The starting design was a nanobody (VHH) of 116 residues, modelled against a mostly helical face of AriR, a two-component-system connector protein from Cronobacter.

Target sequence: MSPITSETAISVALPDAALADYFHRAGDKLAQEAALLGQIVQSMVSDGAALTHKTIIQQLLDELETTKDVAMGDVIRRTLGIVVDHTLDDR

Starting nanobody: QLQLVESGGGLVQAGGSLRLSCTASGSYRLGGWFRQGPGKEREFVAYIIVSLDDTYYADSVKGRFTISRDNAKNTLYLQMNSLKSEDTAVYYCAALSTNRDLEDVWGKGTRVTVSS

Modelled complex:
């Protein structure tokens, strides 16, 4: 049994169409980053947490500060950079 | 509440250097610099993760700009070297507050003009 399709989870759950589109257009180039973000979003939705760029960034920071896996740390850093790049719509 | 005040902008010759400062009135987890050039959308420049002292840079500024932080002064810096005309922009300091209920915080911006 495969896990839930990460593409579908990313498309449906992300709070920002531009961010979702960015990952869709990148395809396999950002597969690990998209999977990580999808897992974070899915977990937040399951917990009833607010789903915003700010809360996603906070969760990515929590993951980065606790991970001991260098490769996963790099994936988290890249994902964080992408989300930060899309977070600046302060009206 | 967290407030950010930028300073250090000005007119500089191409190839020159300038250091921007951003003093914060409170705590944050992530601090960064963004910029908006004439007729362009705002773009990311650099950020620092306070707890890890980790930095990240946009490709367009890697090797030329350095973000740093003075914890004692609660001040974020952007050292800009080898400036080019395309670096002309209003530079904004931004921070993600430790309070998850607050929106991201932005300074008013400081203008940098790089003359050819």
């Amino acid at each position: 049994m495969s896990p839930i399709t990460s593409e579908t989870a990313i498309s449906v759950a992300l709070p920002d169409a531009a961010l979702a589109d960015y990952f869709h257009r990148a395809g396999d180039k950002l597969a690990q980053e998209a999977a990580l973000l999808g897992q974070i979003v899915q977990s937040m939705v399951s917990d009833g947490a607010a789903l915003t760029h700010k809360t996603i960034i906070q969760q990515l920071l929590d993951e980065l500060e606790t991970t001991k896996d260098v490769a996963m740390g790099d994936v988290i850093r890249r994902t964080l950079g992408i989300v930060v790049d899309h977070t600046l719509d302060d009206r | 509440q967290l407030q950010l005040v930028e300073s250090g902008g000005g007119l500089v010759q191409a190839g020159g250097s300038l250091r921007l400062s951003c003093t914060a009135s409170g705590s944050y987890r992530l601090g960064g610099w963004f910029r908006q050039g004439p007729g362009k959308e705002r773009e990311f420049v650099a950020y620092i993760i306070v707890s890890l002292d980790d930095t990240y840079y946009a490709d367009s500024v890697k090797g030329r700009f350095t973000i740093s932080r003075d914890n004692a002064k609660n001040t974020l810096y952007l050292q800009m070297n080898s400036l080019k005309s395309e670096d002309t922009a209003v530079y904004y300091c931004a921070a993600l507050s430790t309070n998850r209920d607050l929106e991201d915080v932005w300074g008013k911006g400081t203008r940098v003009t790089v003359s050819s």

None of these binders was made or assayed; all structures and binding outcomes are predictions. Numbering runs sequentially along each chain, without an antibody scheme.

The binder's L30, Y47, I49 and L52 covered a hydrophobic stretch formed by the target's L61, L64, L80, G81 and V84. Binder F44 lay against target V84 and D85, and binder F34 and W106 met L88 in a target loop. Around this patch, binder R29 paired with target D62 and E65, binder R100 with target D62, and binder D54 with target R77.

The first trial, Y47S, replaced a tyrosine that rested on target L80, G81 and V84. The variant was predicted to bind worse than the starting design, which remained the running best. It could not be placed reliably on the target, but serine is probably too small and polar to cover the surface the ring had occupied.

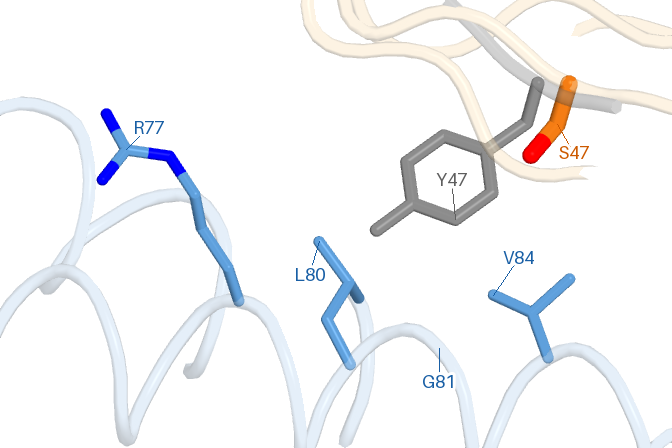
Y47S near target R77, L80, G81 and V84, with the old side chain in gray, the new one in orange and target residues in blue. In every panel, a dashed line is a polar contact in that particular model; only those that persist from model to model count as bonds in the text.

L52K exchanged the leucine lying against target L64 for a lysine. Predicted binding was worse, and no dependable pose emerged. Although target E65 was nearby, a flexible, charged side chain seems to have been a poor substitute for leucine against leucine.

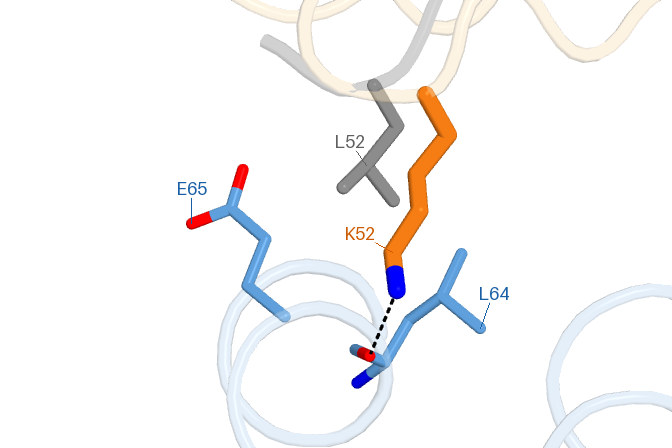
L52K beside target L64 and E65.

R29K altered an arginine that hydrogen-bonded to target Q58, leaned on L61 and formed salt bridges with D62 and E65. This variant was also predicted to bind worse, and its placement was uncertain. Lysine kept the positive charge, so the loss suggests a need for arginine's reach and broad guanidinium group, which can engage several partners at once.

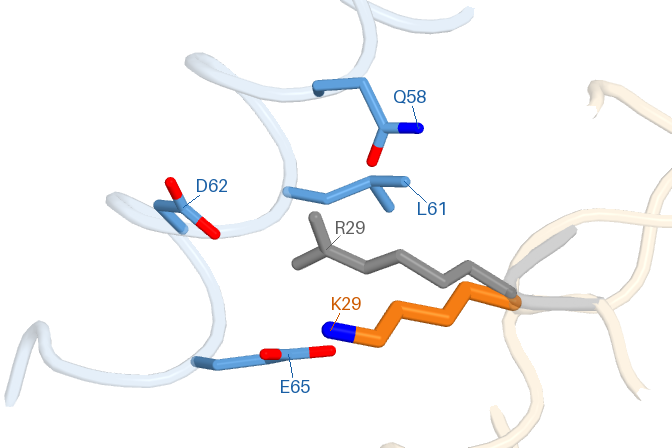
R29K laid onto the earlier design's pose, with target Q58, L61, D62 and E65.

In D104I, an aspartate that only grazed target K54 became isoleucine. The design was predicted to bind better and became the running best. I104 sat against target K54 and T87, plausibly using the nonpolar parts of those side chains. Elsewhere, binder F44 gained a backbone hydrogen bond to target D85, while binder Y47 bonded to the backbone of target R77 and binder Y56 settled against that arginine. Binder I49 lost touch with target L80, and binder R100 lost its salt bridge, so the benefit may reflect a wider reseating.

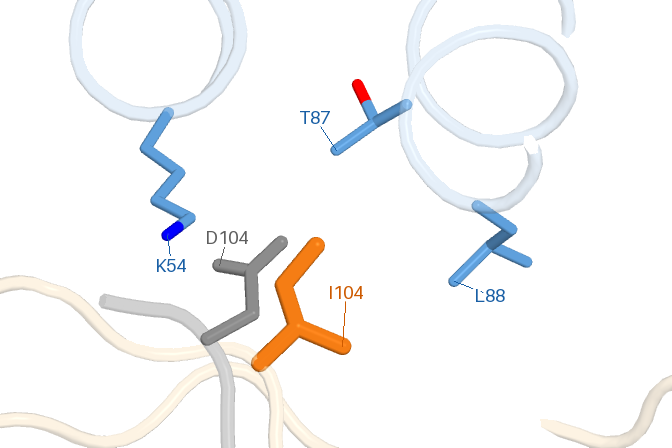
D104I with target K54, T87 and L88.

With D104I carried forward, Y56E replaced a ring that lay across target R77, R78 and G81. The result was predicted to bind worse. Glutamate made no lasting contact despite the neighbouring arginines, and binder F44's backbone bond and binder L30's contact with target L61 disappeared. This spot appears to value a broad packing surface over an opposite charge.

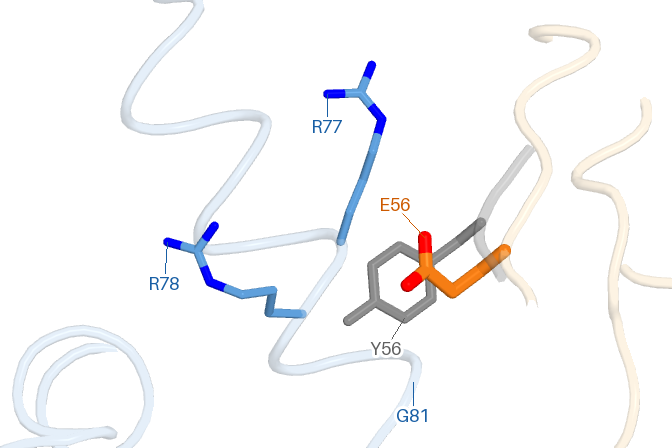
Y56E near target R77, R78 and G81.

L52W put tryptophan in place of the leucine, which now touched both L64 and E65 of the target. It was predicted to bind far worse than the running best. No trustworthy pose was available to show why, though the indole may have been too bulky for the space.

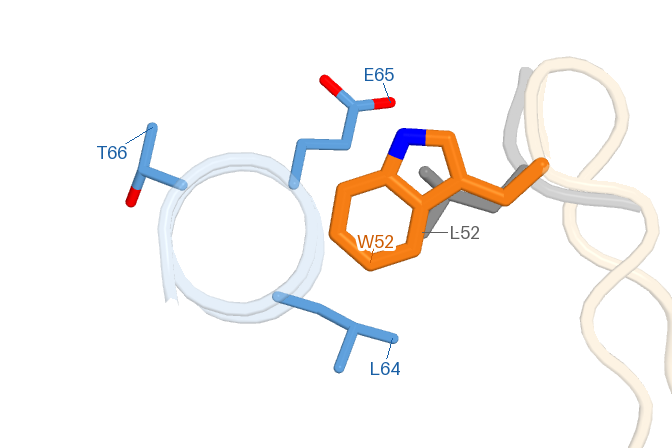
L52W laid onto the earlier design's pose, beside target L64, E65 and T66.

L102A shortened a leucine that contacted target K54, T55 and Q58. Predicted binding was essentially unchanged, and the substitution was not kept. Alanine reached only target Q58, which suggests that the leucine's extra packing brought little net benefit.

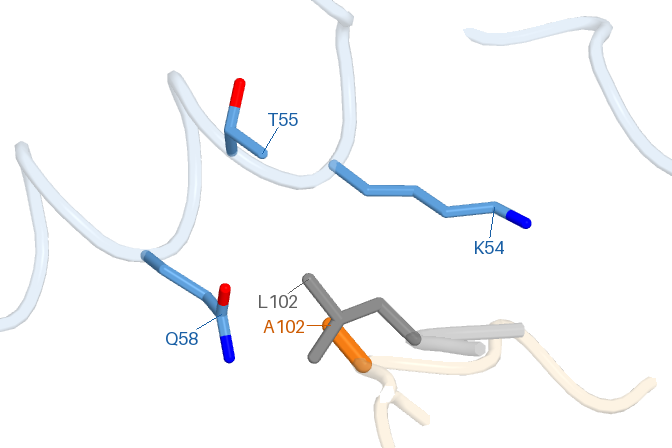
L102A with target K54, T55 and Q58.

The L30Y trial enlarged a residue nestled against target L61 and L80. The variant was predicted to bind about as well as the running best, which stayed in place. Tyrosine shifted the contact to target L80 and V84, and binder E41 gained a salt bridge to target R25, but binder R29 lost its hold on target L61 and D62. These and other exchanges may have cancelled out.

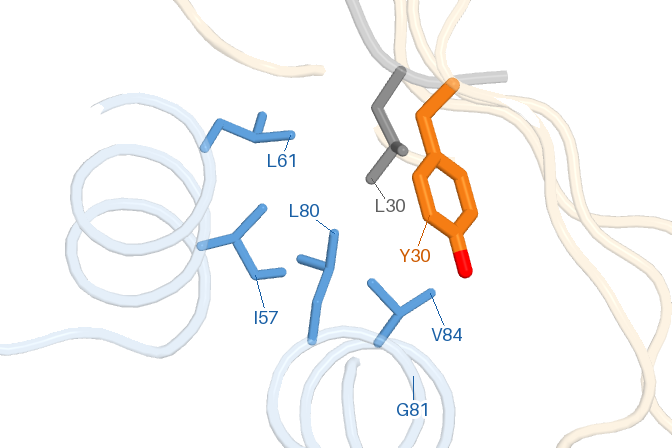
L30Y among target I57, L61, L80, G81 and V84.

L52V trimmed the leucine that met target L64 and E65. Binding was predicted to be worse. Valine only brushed target E65 and no longer reached L64, so it was probably too short, despite being hydrophobic.

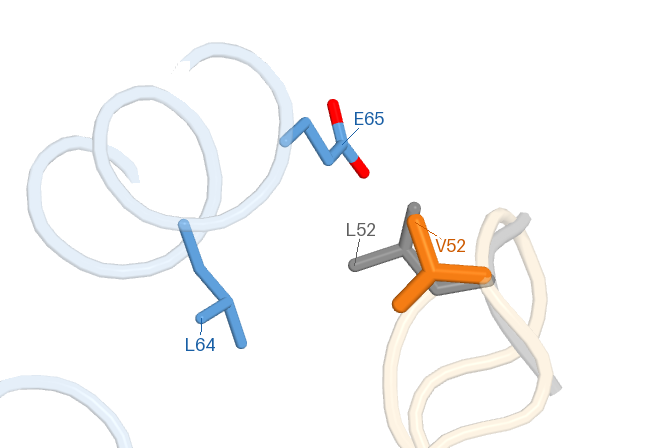
L52V next to target L64 and E65.

L52F offered the same target residues, L64 and E65, a phenyl ring instead of leucine. This design was predicted to bind far worse, and its position on the target was unresolved. Together with tryptophan, it suggests a site that accommodates rigid aromatic groups poorly.

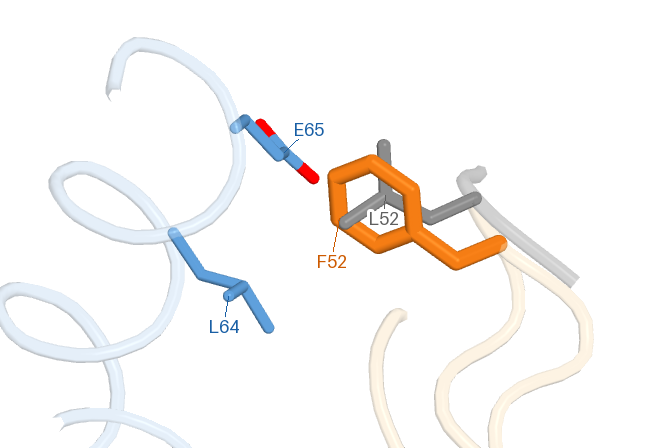
L52F with target L64 and E65.

Y56L swapped the tyrosine spanning target R77, R78 and G81 for an aliphatic side chain. The variant was predicted to bind worse. Leucine made only glancing contact with target R77, and binder L30 and F44 lost the same interactions as with glutamate. Hydrophobicity alone seemed insufficient, perhaps because a long, flat ring fits better along arginines and over a glycine.

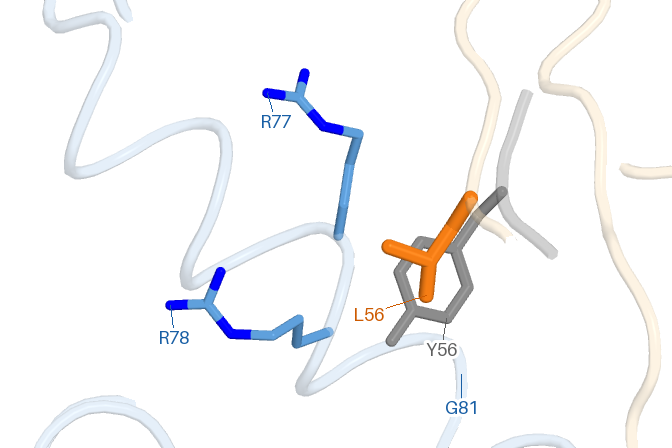
Y56L beside target R77, R78 and G81.

R29V placed a small branched residue where arginine had engaged target Q58, L61, D62 and E65. Predicted binding was far worse, with no reliable pose. Valine has neither the length nor the charge to reach and pair with the target's acidic residues, a likely cause of the drop.

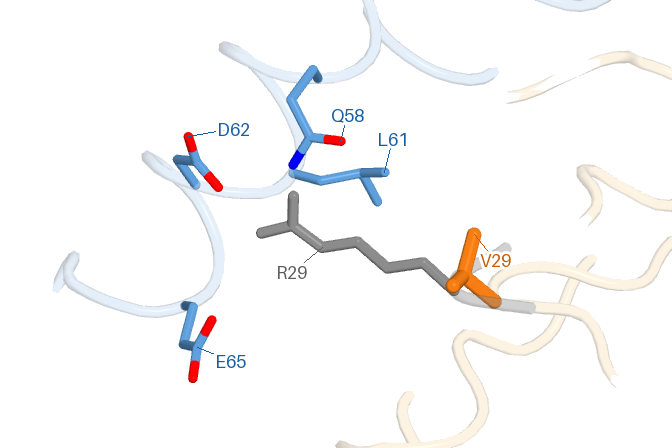
R29V near target Q58, L61, D62 and E65.

L102S introduced serine for the leucine resting on target K54, T55 and Q58. It was predicted to bind better, and the running best now carried D104I+L102S. S102 made a backbone hydrogen bond to target K54. Binder R100 gained one too, along with packing against target Q58, and binder L96 came into contact with target K54. Since alanine had made no difference, smaller size alone does not explain the gain; serine's polarity may have helped the loop settle around the target lysine.

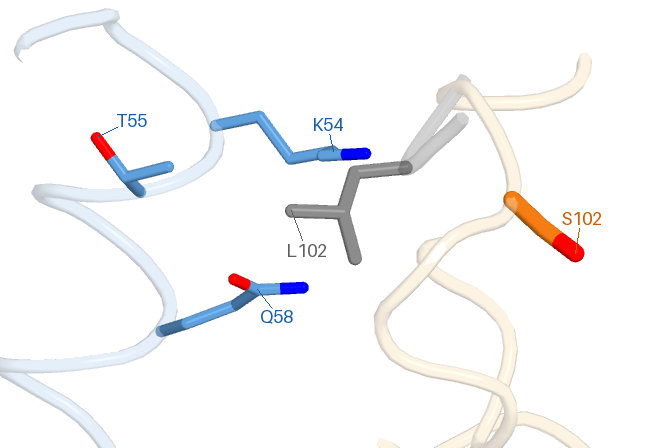
L102S with target K54, T55 and Q58.

On that background, R29M replaced the arginine that lay on target L61 and bridged to D62 and E65. The design was predicted to bind far worse and could not be positioned with confidence. Methionine offers length without charge, whereas lysine had offered charge without the guanidinium, so the position probably needs arginine's combination of features.

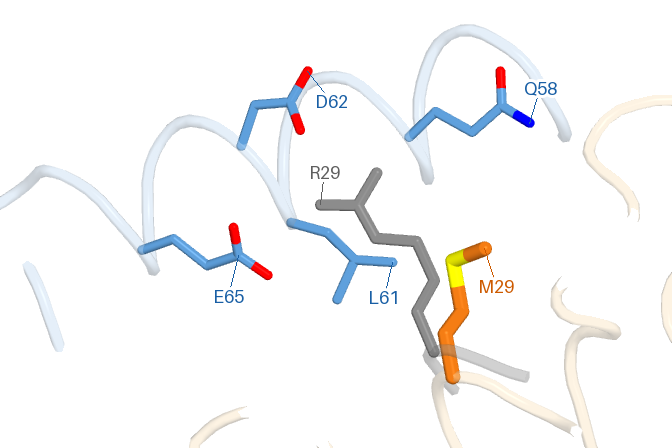
R29M beside target Q58, L61, D62 and E65.

R100G removed the side chain of a residue that, in the running best, made backbone hydrogen bonds to target K54 and Q58, packed against Q58 and again formed a salt bridge with D62. Binding was predicted to be far worse. Glycine scarcely met target Q58, and binder F34 and L96 lost their contacts with target L88 and K54, respectively. Added flexibility may have loosened the loop, compounding the loss of the side chain.

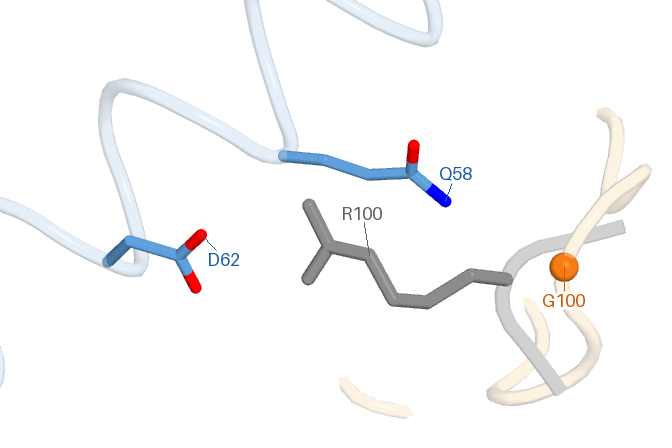
R100G with target Q58 and D62.

R100Y put tyrosine in place of the same arginine, the partner of target K54, Q58 and D62. It was predicted to bind worse than the running best. Tyrosine kept the backbone bonds and the packing against target Q58, and it touched and hydrogen-bonded to target D62, but binder D101 lost its backbone bond to target K54. A large side chain apparently preserved more than glycine did, although a neutral hydrogen bond probably could not replace the salt bridge.

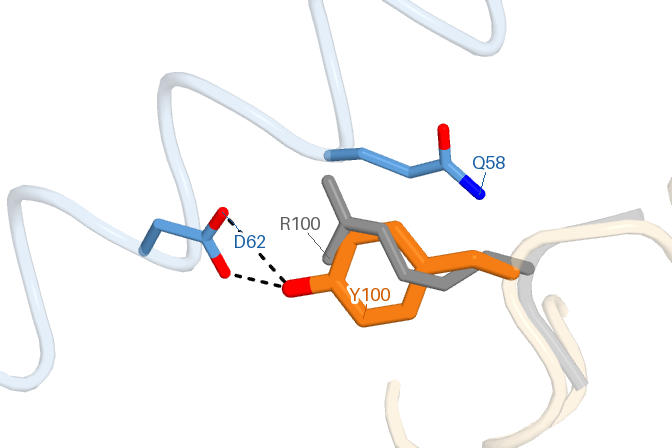
R100Y next to target Q58 and D62.

The best design overall was D104I+L102S. It was predicted to bind far better than the starting design, with moderate confidence in its modelled interface.

Final nanobody: QLQLVESGGGLVQAGGSLRLSCTASGSYRLGGWFRQGPGKEREFVAYIIVSLDDTYYADSVKGRFTISRDNAKNTLYLQMNSLKSEDTAVYYCAALSTNRDSEIVWGKGTRVTVSS

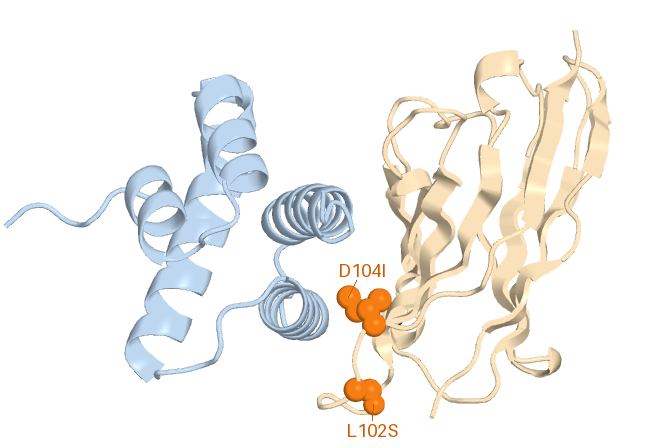
The whole final complex, with the target in pale blue, the binder in pale orange and the side chains of D104I+L102S as orange spheres.

The predictions favored a binder that covers AriR's hydrophobic stretch and meets its acidic edge with arginines. Binder R29 served target D62 and E65 better than lysine, methionine or valine, and binder R100 served target D62 better than tyrosine or glycine. Tyrosine was preferred at binder position 47, over target L80, and at position 56, along target R77, R78 and G81. Binder position 52 favored leucine against target L64, whereas position 30 accepted leucine or tyrosine.

Near target K54, the predictions favored serine at binder position 102, in a loop attached by backbone hydrogen bonds, and isoleucine over aspartate at position 104. I104 was not among the final model's contacts, so its benefit may be indirect. The changes to avoid, on these predictions, are aromatic, shorter or charged residues at binder position 52, loss of the ring at 47 or 56, and replacement of the arginine at 29 or 100.